The target was an anti-sigma factor antagonist.

Target sequence: MLAPTHDDSDNKNQQFPTPDNPVEGNVVHLTGILDVRSVGDVRQTLNRVIDSSDGDVIVDLEEVDAVDASGLGLLVAAHRRTQILGRQLVLWHPVPSVVRILAVTRLHRILHVERNPLPISA

Starting minibinder sequence: SEDEDDEELVERFEREFARVLERLLRVARSGDPDSERRLRRLRRELRSIMRRFARALDRRRRRRRRR

Here is the predicted structure of the unmutated complex.
Amino acid sequence: MLAPTHDDSDNKNQQFPTPDNPVEGNVVHLTGILDVRSVGDVRQTLNRVIDSSDGDVIVDLEEVDAVDASGLGLLVAAHRRTQILGRQLVLWHPVPSVVRILAVTRLHRILHVERNPLPISA
Amino acid sequence: SEDEDDEELVERFEREFARVLERLLRVARSGDPDSERRLRRLRRELRSIMRRFARALDRRRRRRRRR
């Protein structure tokens, strides 16, 4: 009886991105943390948007709290895939912590970051 | 299974790129005043990995077109 029983299901509900990253045409809305746990689902979503559209692909980062090295790798891979197709991946409205990481890695010189209103909604 | 081969290529790139990024971010967080040369080297490595990935993607696209 000294081993604790634990129920930590409530710890998982808010930390994991859902598999249904919302998509509005060519806009992918991400939330939470973009890391090793979420990059697989996000990659599948980006693949579907890239395959189903012909224009730029917009990744909405406004509700993304953090990005680690795995998340950055995902974004750079998506950037290169769209670039080779003659298209552009746009990182829309990243929070300051994400902007700082892009600057430190110098990925801000490669990735397109946009703070203006989304072209589709404008 | 060309789509599967592309998926493996992308995932290998993501892993390799993330490993170098993690080292870069660790160096940047250290606050070591001598870290700038290490950061420049790691940034060059990132660019090298990206170029190899872009070339690999381009080679696969050309093979699919076969014209």

All complexes described here were modeled, and the binding outcomes drawn from them are predictions rather than measurements.

## Design 1: L24K, L57V

With L24K and L57V, computed binding fell far below that of the starting design. In the binder's first helix, Leu24 had rested against target Val104 and Thr105, whereas lysine made only a hydrogen bond to the Thr105 backbone. In the second helix, the shorter Val57 kept target Arg81 and Ile84 but lost Arg80. Reduced nonpolar contact at either site could explain the drop.

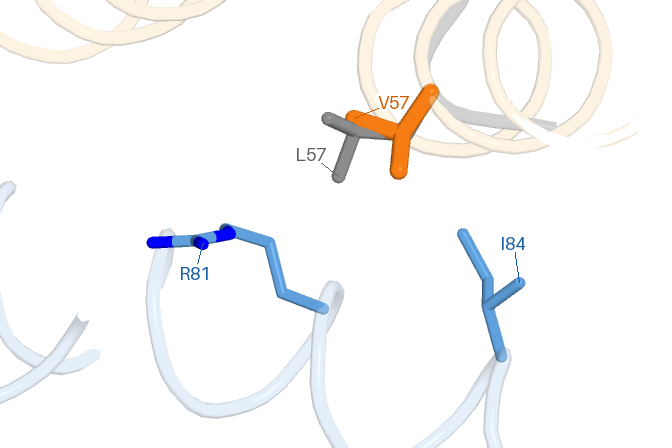
L57V near target Arg81 and Ile84, with the old binder overlaid on the new pose (old side chain gray, new one orange, target residues blue). Dashes in these pictures mark polar contacts in a single prediction; the text goes by what most predictions agree on, which may be fewer bonds.

## Design 2: E14F, L25F

The E14F and L25F variant was expected to be a much weaker binder than the start. It gave no reliable complex. Binder Glu14 had formed a salt bridge with target Arg43, which phenylalanine cannot do, although added bulk at position 25, near target Ile101, may also have contributed.

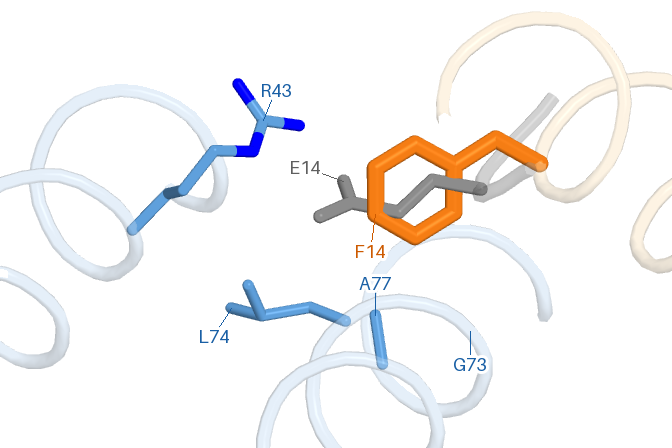
E14F with target Arg43, Gly73, Leu74 and Ala77.

## Design 3: A28W, R61Q

A28W and R61Q left computed binding essentially unchanged. Binder Trp28 reached target Arg100 and Val104, and Gln61 settled against target Ile84. Losses may have offset these gains, since binder Leu24 left Val104 and Glu11 lost its salt bridge to target Arg43. The start remained the best design so far.

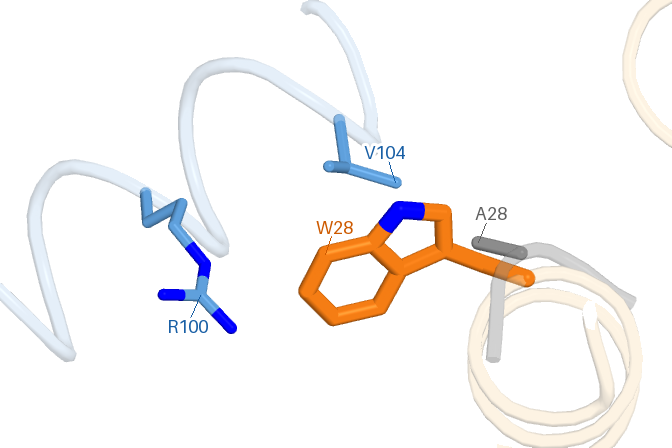
A28W beside target Arg100 and Val104.

## Design 4: E11L, S35A

Computed binding went up with E11L and S35A. Binder Leu11 gave up glutamate's salt bridge to target Arg43 but still lay against that residue, whose long aliphatic stem can suit a nonpolar partner. Position 35 had no consistent target contact before or after, though alanine may have stabilized the second helix. The two effects could not be separated, and both edits were carried forward in the new best design so far.

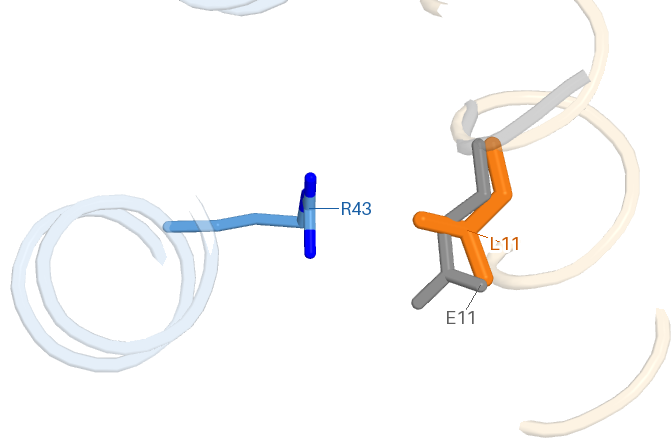
E11L next to target Arg43.

## Design 5: A18G, F53L, A54L

Combining A18G, F53L and A54L gave a design expected to bind more weakly than design 4. Binder Gly18 nearly lost contact with target Ala69, and Leu53 kept Arg80 but no longer reached Ala77 as the aromatic ring had. Leu54 added contacts with target Arg80 and Gln83, which apparently did not compensate.

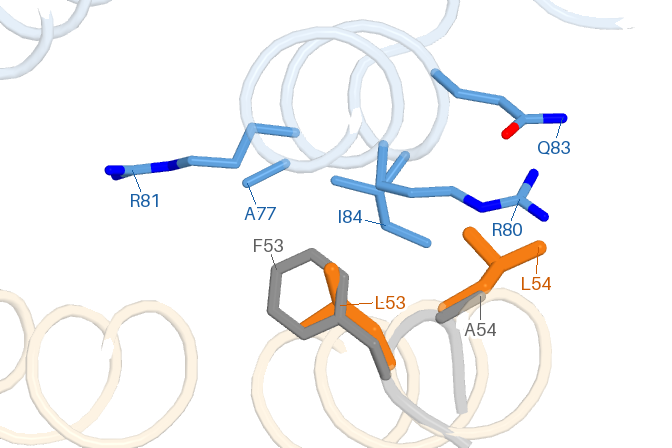
F53L and A54L with target Ala77, Arg80, Arg81, Gln83 and Ile84.

## Design 6: A18L, R61K

After A18L and R61K, computed binding dropped sharply relative to design 4. In that design, binder Arg61 had hydrogen-bonded to the backbone of target Ile84 and leaned on Ile84 and Leu85. Lysine kept the charge but only grazed the target. Leu18 still met target Ala69, yet binder residues 11, 13 and 14 each lost a contact, suggesting that its bulk displaced the first helix.

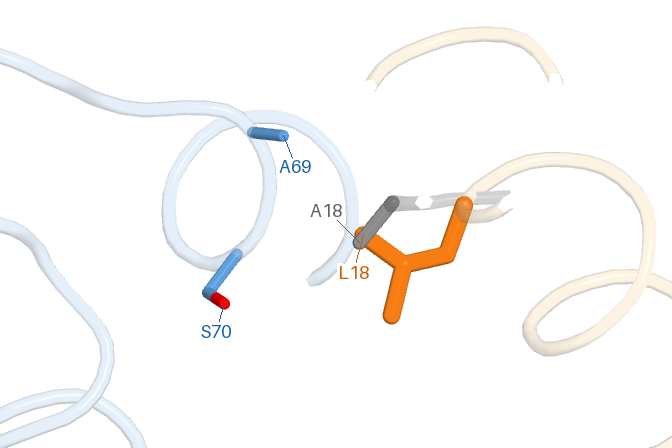
A18L facing target Ala69 and Ser70.

## Design 7: L11K, L21D

L11K with L21D was expected to yield a far weaker binder than design 4. No dependable binding mode emerged. Binder Leu21 had sat among target Ala69, Leu72 and Thr105, a largely nonpolar patch where a carboxylate would be costly to bury. Lys11 may also have been repelled by target Arg43.

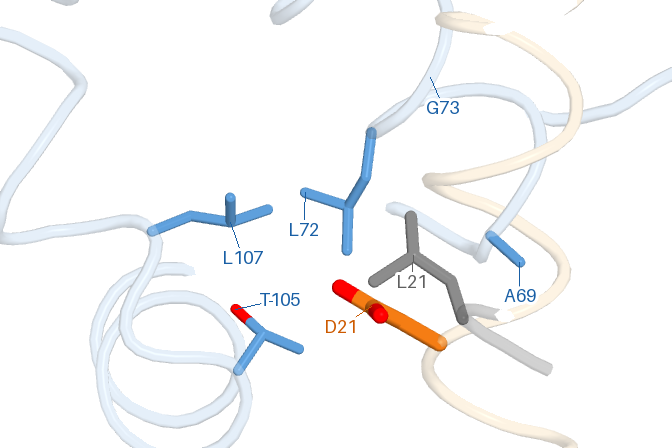
L21D, overlaid on the earlier design's pose, with target Ala69, Leu72, Gly73, Thr105 and Leu107.

## Design 8: F17S, A18L

Pairing F17S with A18L sent computed binding far below design 4. Binder Phe17 had covered target Val76 and Leu107, while serine only brushed Gly73, probably leaving that hydrophobic surface unfilled. Leu18 touched target Ala69 and Ser70, but its presence in design 6 made it a possible liability too.

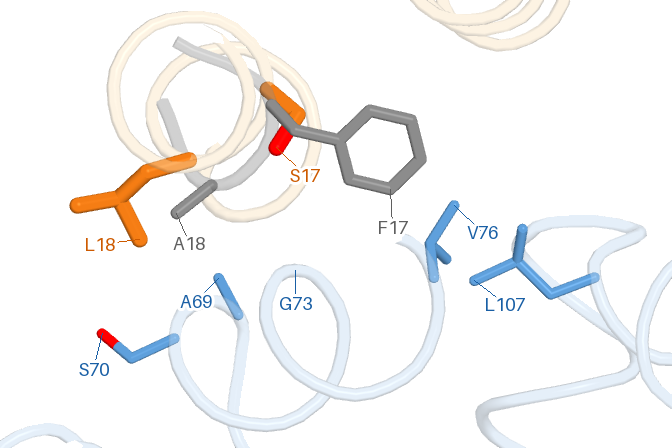
A18L and F17S with target Ala69, Ser70, Gly73, Val76 and Leu107.

## Design 9: F13H, L24F, L46G

The variant carrying F13H, L24F and L46G was expected to bind much more weakly than design 4. The more polar His13 lost the contacts that binder Phe13 had made with target Val76 and Ala77, whereas Phe24 retained Val104 and Thr105. Binder Leu46 had scarcely reached the target, but glycine there may have destabilized the second helix.

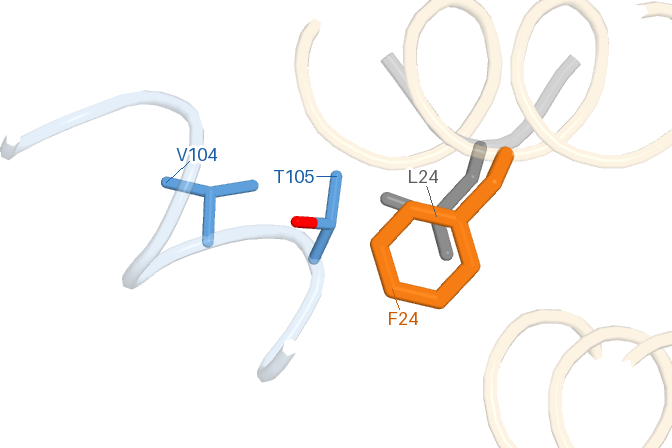
L24F against target Val104 and Thr105.

## Design 10: E14Q, L21E

E14Q and L21E lowered computed binding greatly from design 4. The binder could not be placed with confidence. Gln14 preserved glutamate's shape but lacked the charge that had paired with target Arg43. Glu21, like aspartate before it, introduced a charge where leucine had met target Ala69 and Leu72. Either could have been responsible.

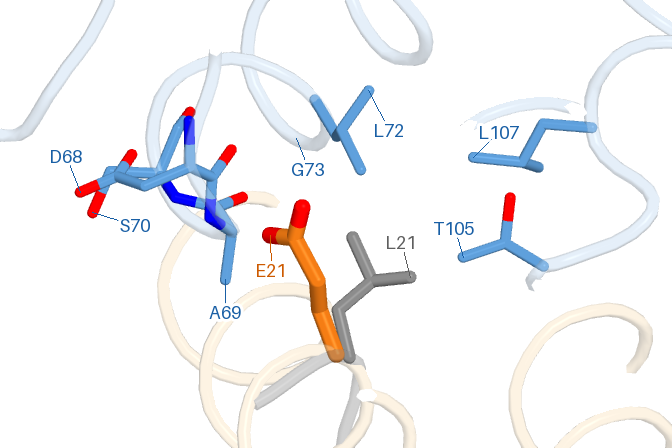
L21E, overlaid on the earlier design's pose, with nearby target residues including Ala69, Leu72, Thr105 and Leu107.

## Design 11: D3K, A18G, A54L

With D3K, A18G and A54L, computed binding stayed level with design 4. Binder Lys3 gained a salt bridge to target Asp51 and Leu54 lay against target Arg80 and Ile84, while Gly18 again drew away from Ala69. Design 5 shared the last two edits, so its decline may have come from F53L, although Lys3 could have masked a loss here.

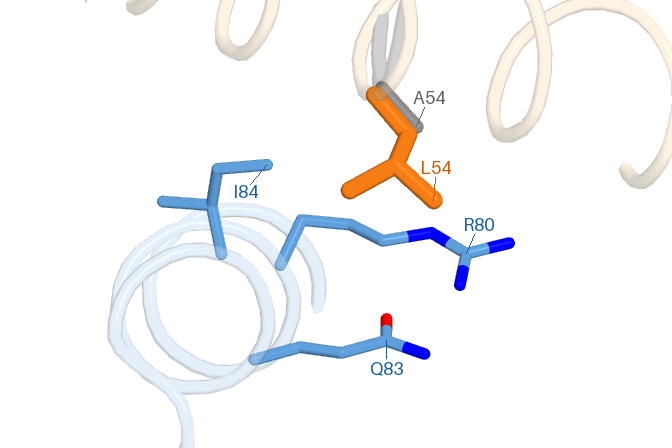
A54L with target Arg80, Gln83 and Ile84.

## Design 12: E22N, L46M, D58N

E22N, L46M and D58N produced a design expected to bind about as well as design 4. The flexible binder Met46 reached target Leu107. Position 22 remained marginal to target Ala69, and Asn58 touched Ile84 as aspartate had, suggesting that neither negative charge mattered much.

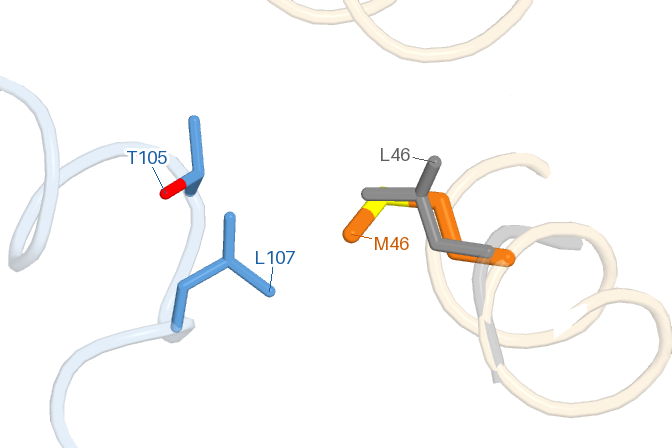
L46M near target Thr105 and Leu107.

## Design 13: E22K, D58Y

Computed binding held steady against design 4 with E22K and D58Y. Binder Lys22 made closer contact with target Ala69, and Tyr58 kept the contact with Ile84. Both positions appeared to tolerate quite different side chains, as might be expected at the rim of an interface.

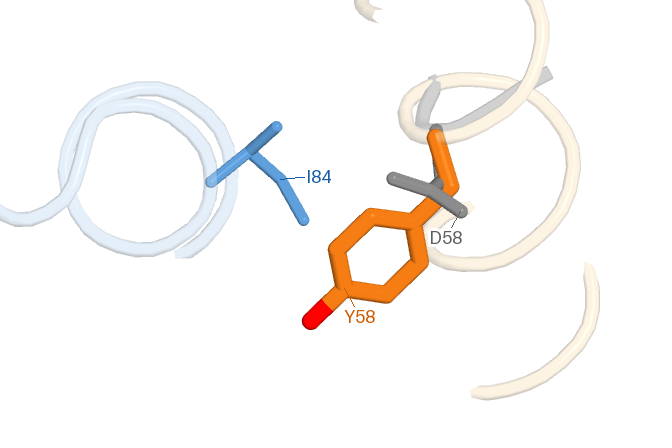
D58Y beside target Ile84.

## Design 14: A18L, L24Q, R43K

A18L, L24Q and R43K together were expected to make a much weaker binder than design 4. The modeled placement was unreliable. Binder Arg43 had hydrogen-bonded to the backbone of target Val104 despite the nearby positive charge of Arg106, and the shorter lysine may not have reproduced that bond. Gln24 also put a polar group where leucine had covered Val104, and Leu18 may have crowded target Ala69.

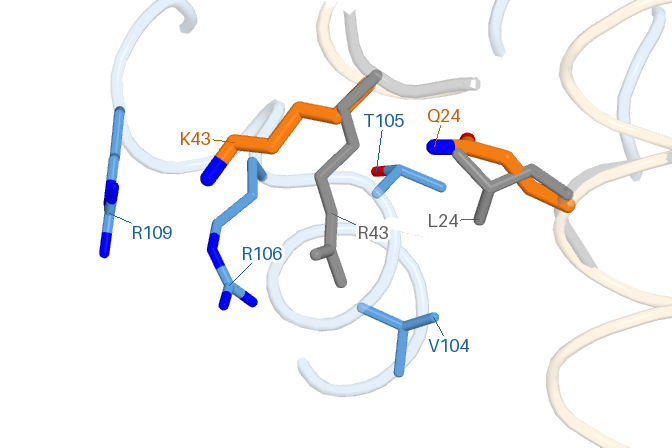
R43K and L24Q, overlaid on the earlier design's pose, with target Val104, Thr105, Arg106 and Arg109.

## Design 15: E14W, F17W, F53V

Introducing E14W, F17W and F53V took computed binding down steeply from design 4. No convincing complex was obtained. Two tryptophans may have been too bulky for the target helix around Val76 and Ala77. The edits also removed binder Glu14's salt bridge partner charge and the Phe53 ring that had spanned target Ala77 and Arg80.

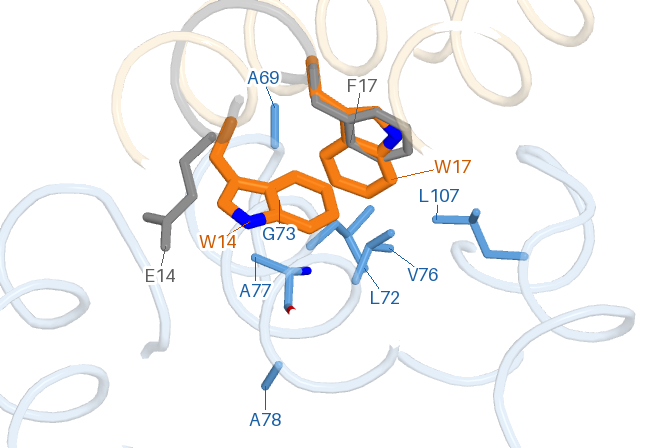
E14W and F17W, overlaid on the earlier design's pose, with target residues including Leu72, Gly73, Val76, Ala77 and Leu107.

## Design 16: E7D, L21A, A54L

The E7D, L21A and A54L variant was expected to be a stronger binder than design 4. Binder Ala21 kept only target Ala69, giving up Leu72 and Thr105, but Phe17 now reached Leu72 and Glu14 reached Gly73. A smaller side chain that remained nonpolar may have let the first helix sit closer.

Binder Leu54 met target Arg80 and Gln83, and Met50 gained Leu107, while Asp7 made no lasting contact. A54L had brought no net gain in two earlier combinations, which pointed toward L21A without isolating it. All three edits were carried forward in the new best design so far.

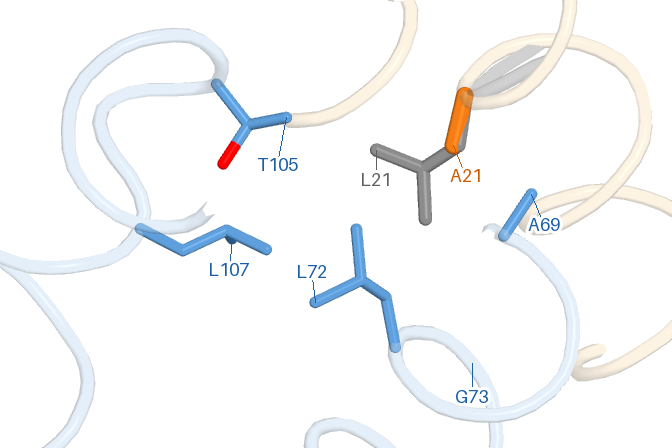
L21A with target Ala69, Leu72, Gly73, Thr105 and Leu107.

## Design 17: V10S, A18G

V10S and A18G made little difference to computed binding relative to design 16. Binder Ser10 hydrogen-bonded to target Arg81, which valine had only skimmed, and Asp7 formed a salt bridge with the same residue. These polar gains may have balanced Gly18's diminished contact with target Ala69.

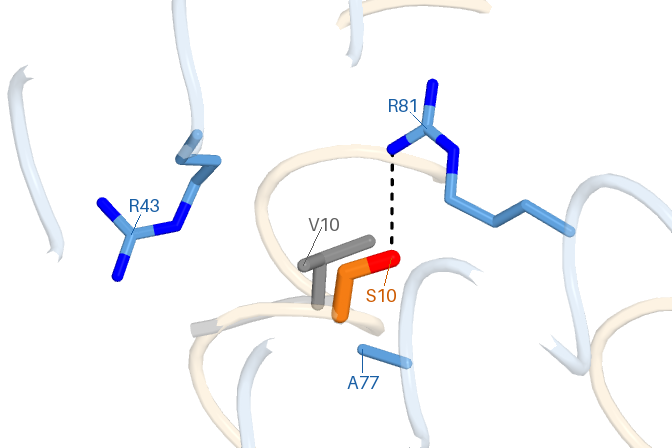
V10S near target Arg43, Ala77 and Arg81.

## Design 18: F17L, L46M, R61F

With F17L, L46M and R61F, computed binding went down substantially from design 16. Binder Phe17 had spanned target Leu72, Gly73, Val76 and Leu107, but leucine retained only Val76. Phe61 kept contact with target Ile84 while losing the backbone hydrogen bond and Leu85. Met46 again reached Leu107 and had been tolerated in design 12, so the other two edits were the likelier causes.

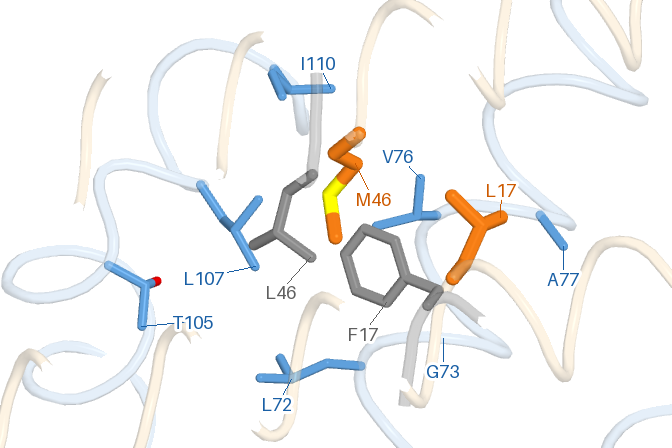
F17L and L46M with target residues including Leu72, Gly73, Val76 and Leu107.

## What the predictions favored

Design 16, carrying E7D, E11L, L21A, S35A and A54L, was the best overall. It had a confidently modeled interface and was expected to be a far stronger binder than the start.

Final sequence: SEDEDDDELVLRFEREFARVAERLLRVARSGDPDAERRLRRLRRELRSIMRRFLRALDRRRRRRRRR

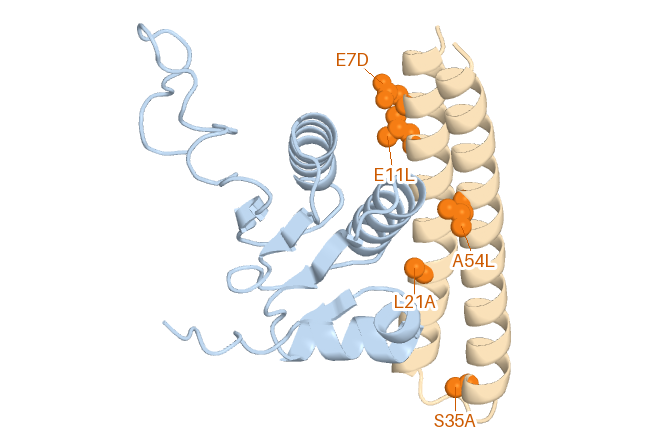
The final complex, with the target in pale blue, the binder in pale orange and side chains that differ from the start as orange spheres.

Because edits always came in groups, the preferences at individual positions were inferred. The predictions favored nonpolar cover of the target surface from Ala69 to Ala77 and around Val104 to Leu107, supplied by binder Phe13, Phe17, Leu24 and Met50. Small residues suited binder positions 18 and 21, opposite target Ala69. Binder Phe53, Leu54 and Leu57 extended the interface along target Arg80 and its neighbors.

The favored polar anchors were binder Glu14, paired with target Arg43, and binder Arg43 and Arg61, bonded to the backbones of target Val104 and Ile84. Binder position 11 accepted leucine in place of a salt bridge, and positions 22 and 58 were permissive.

The predictions argued against replacing binder Glu14, Phe17 or Leu24, shrinking Phe53, or placing leucine at position 18 or an acidic residue at position 21. Additional contacts at the rim did not by themselves raise computed binding.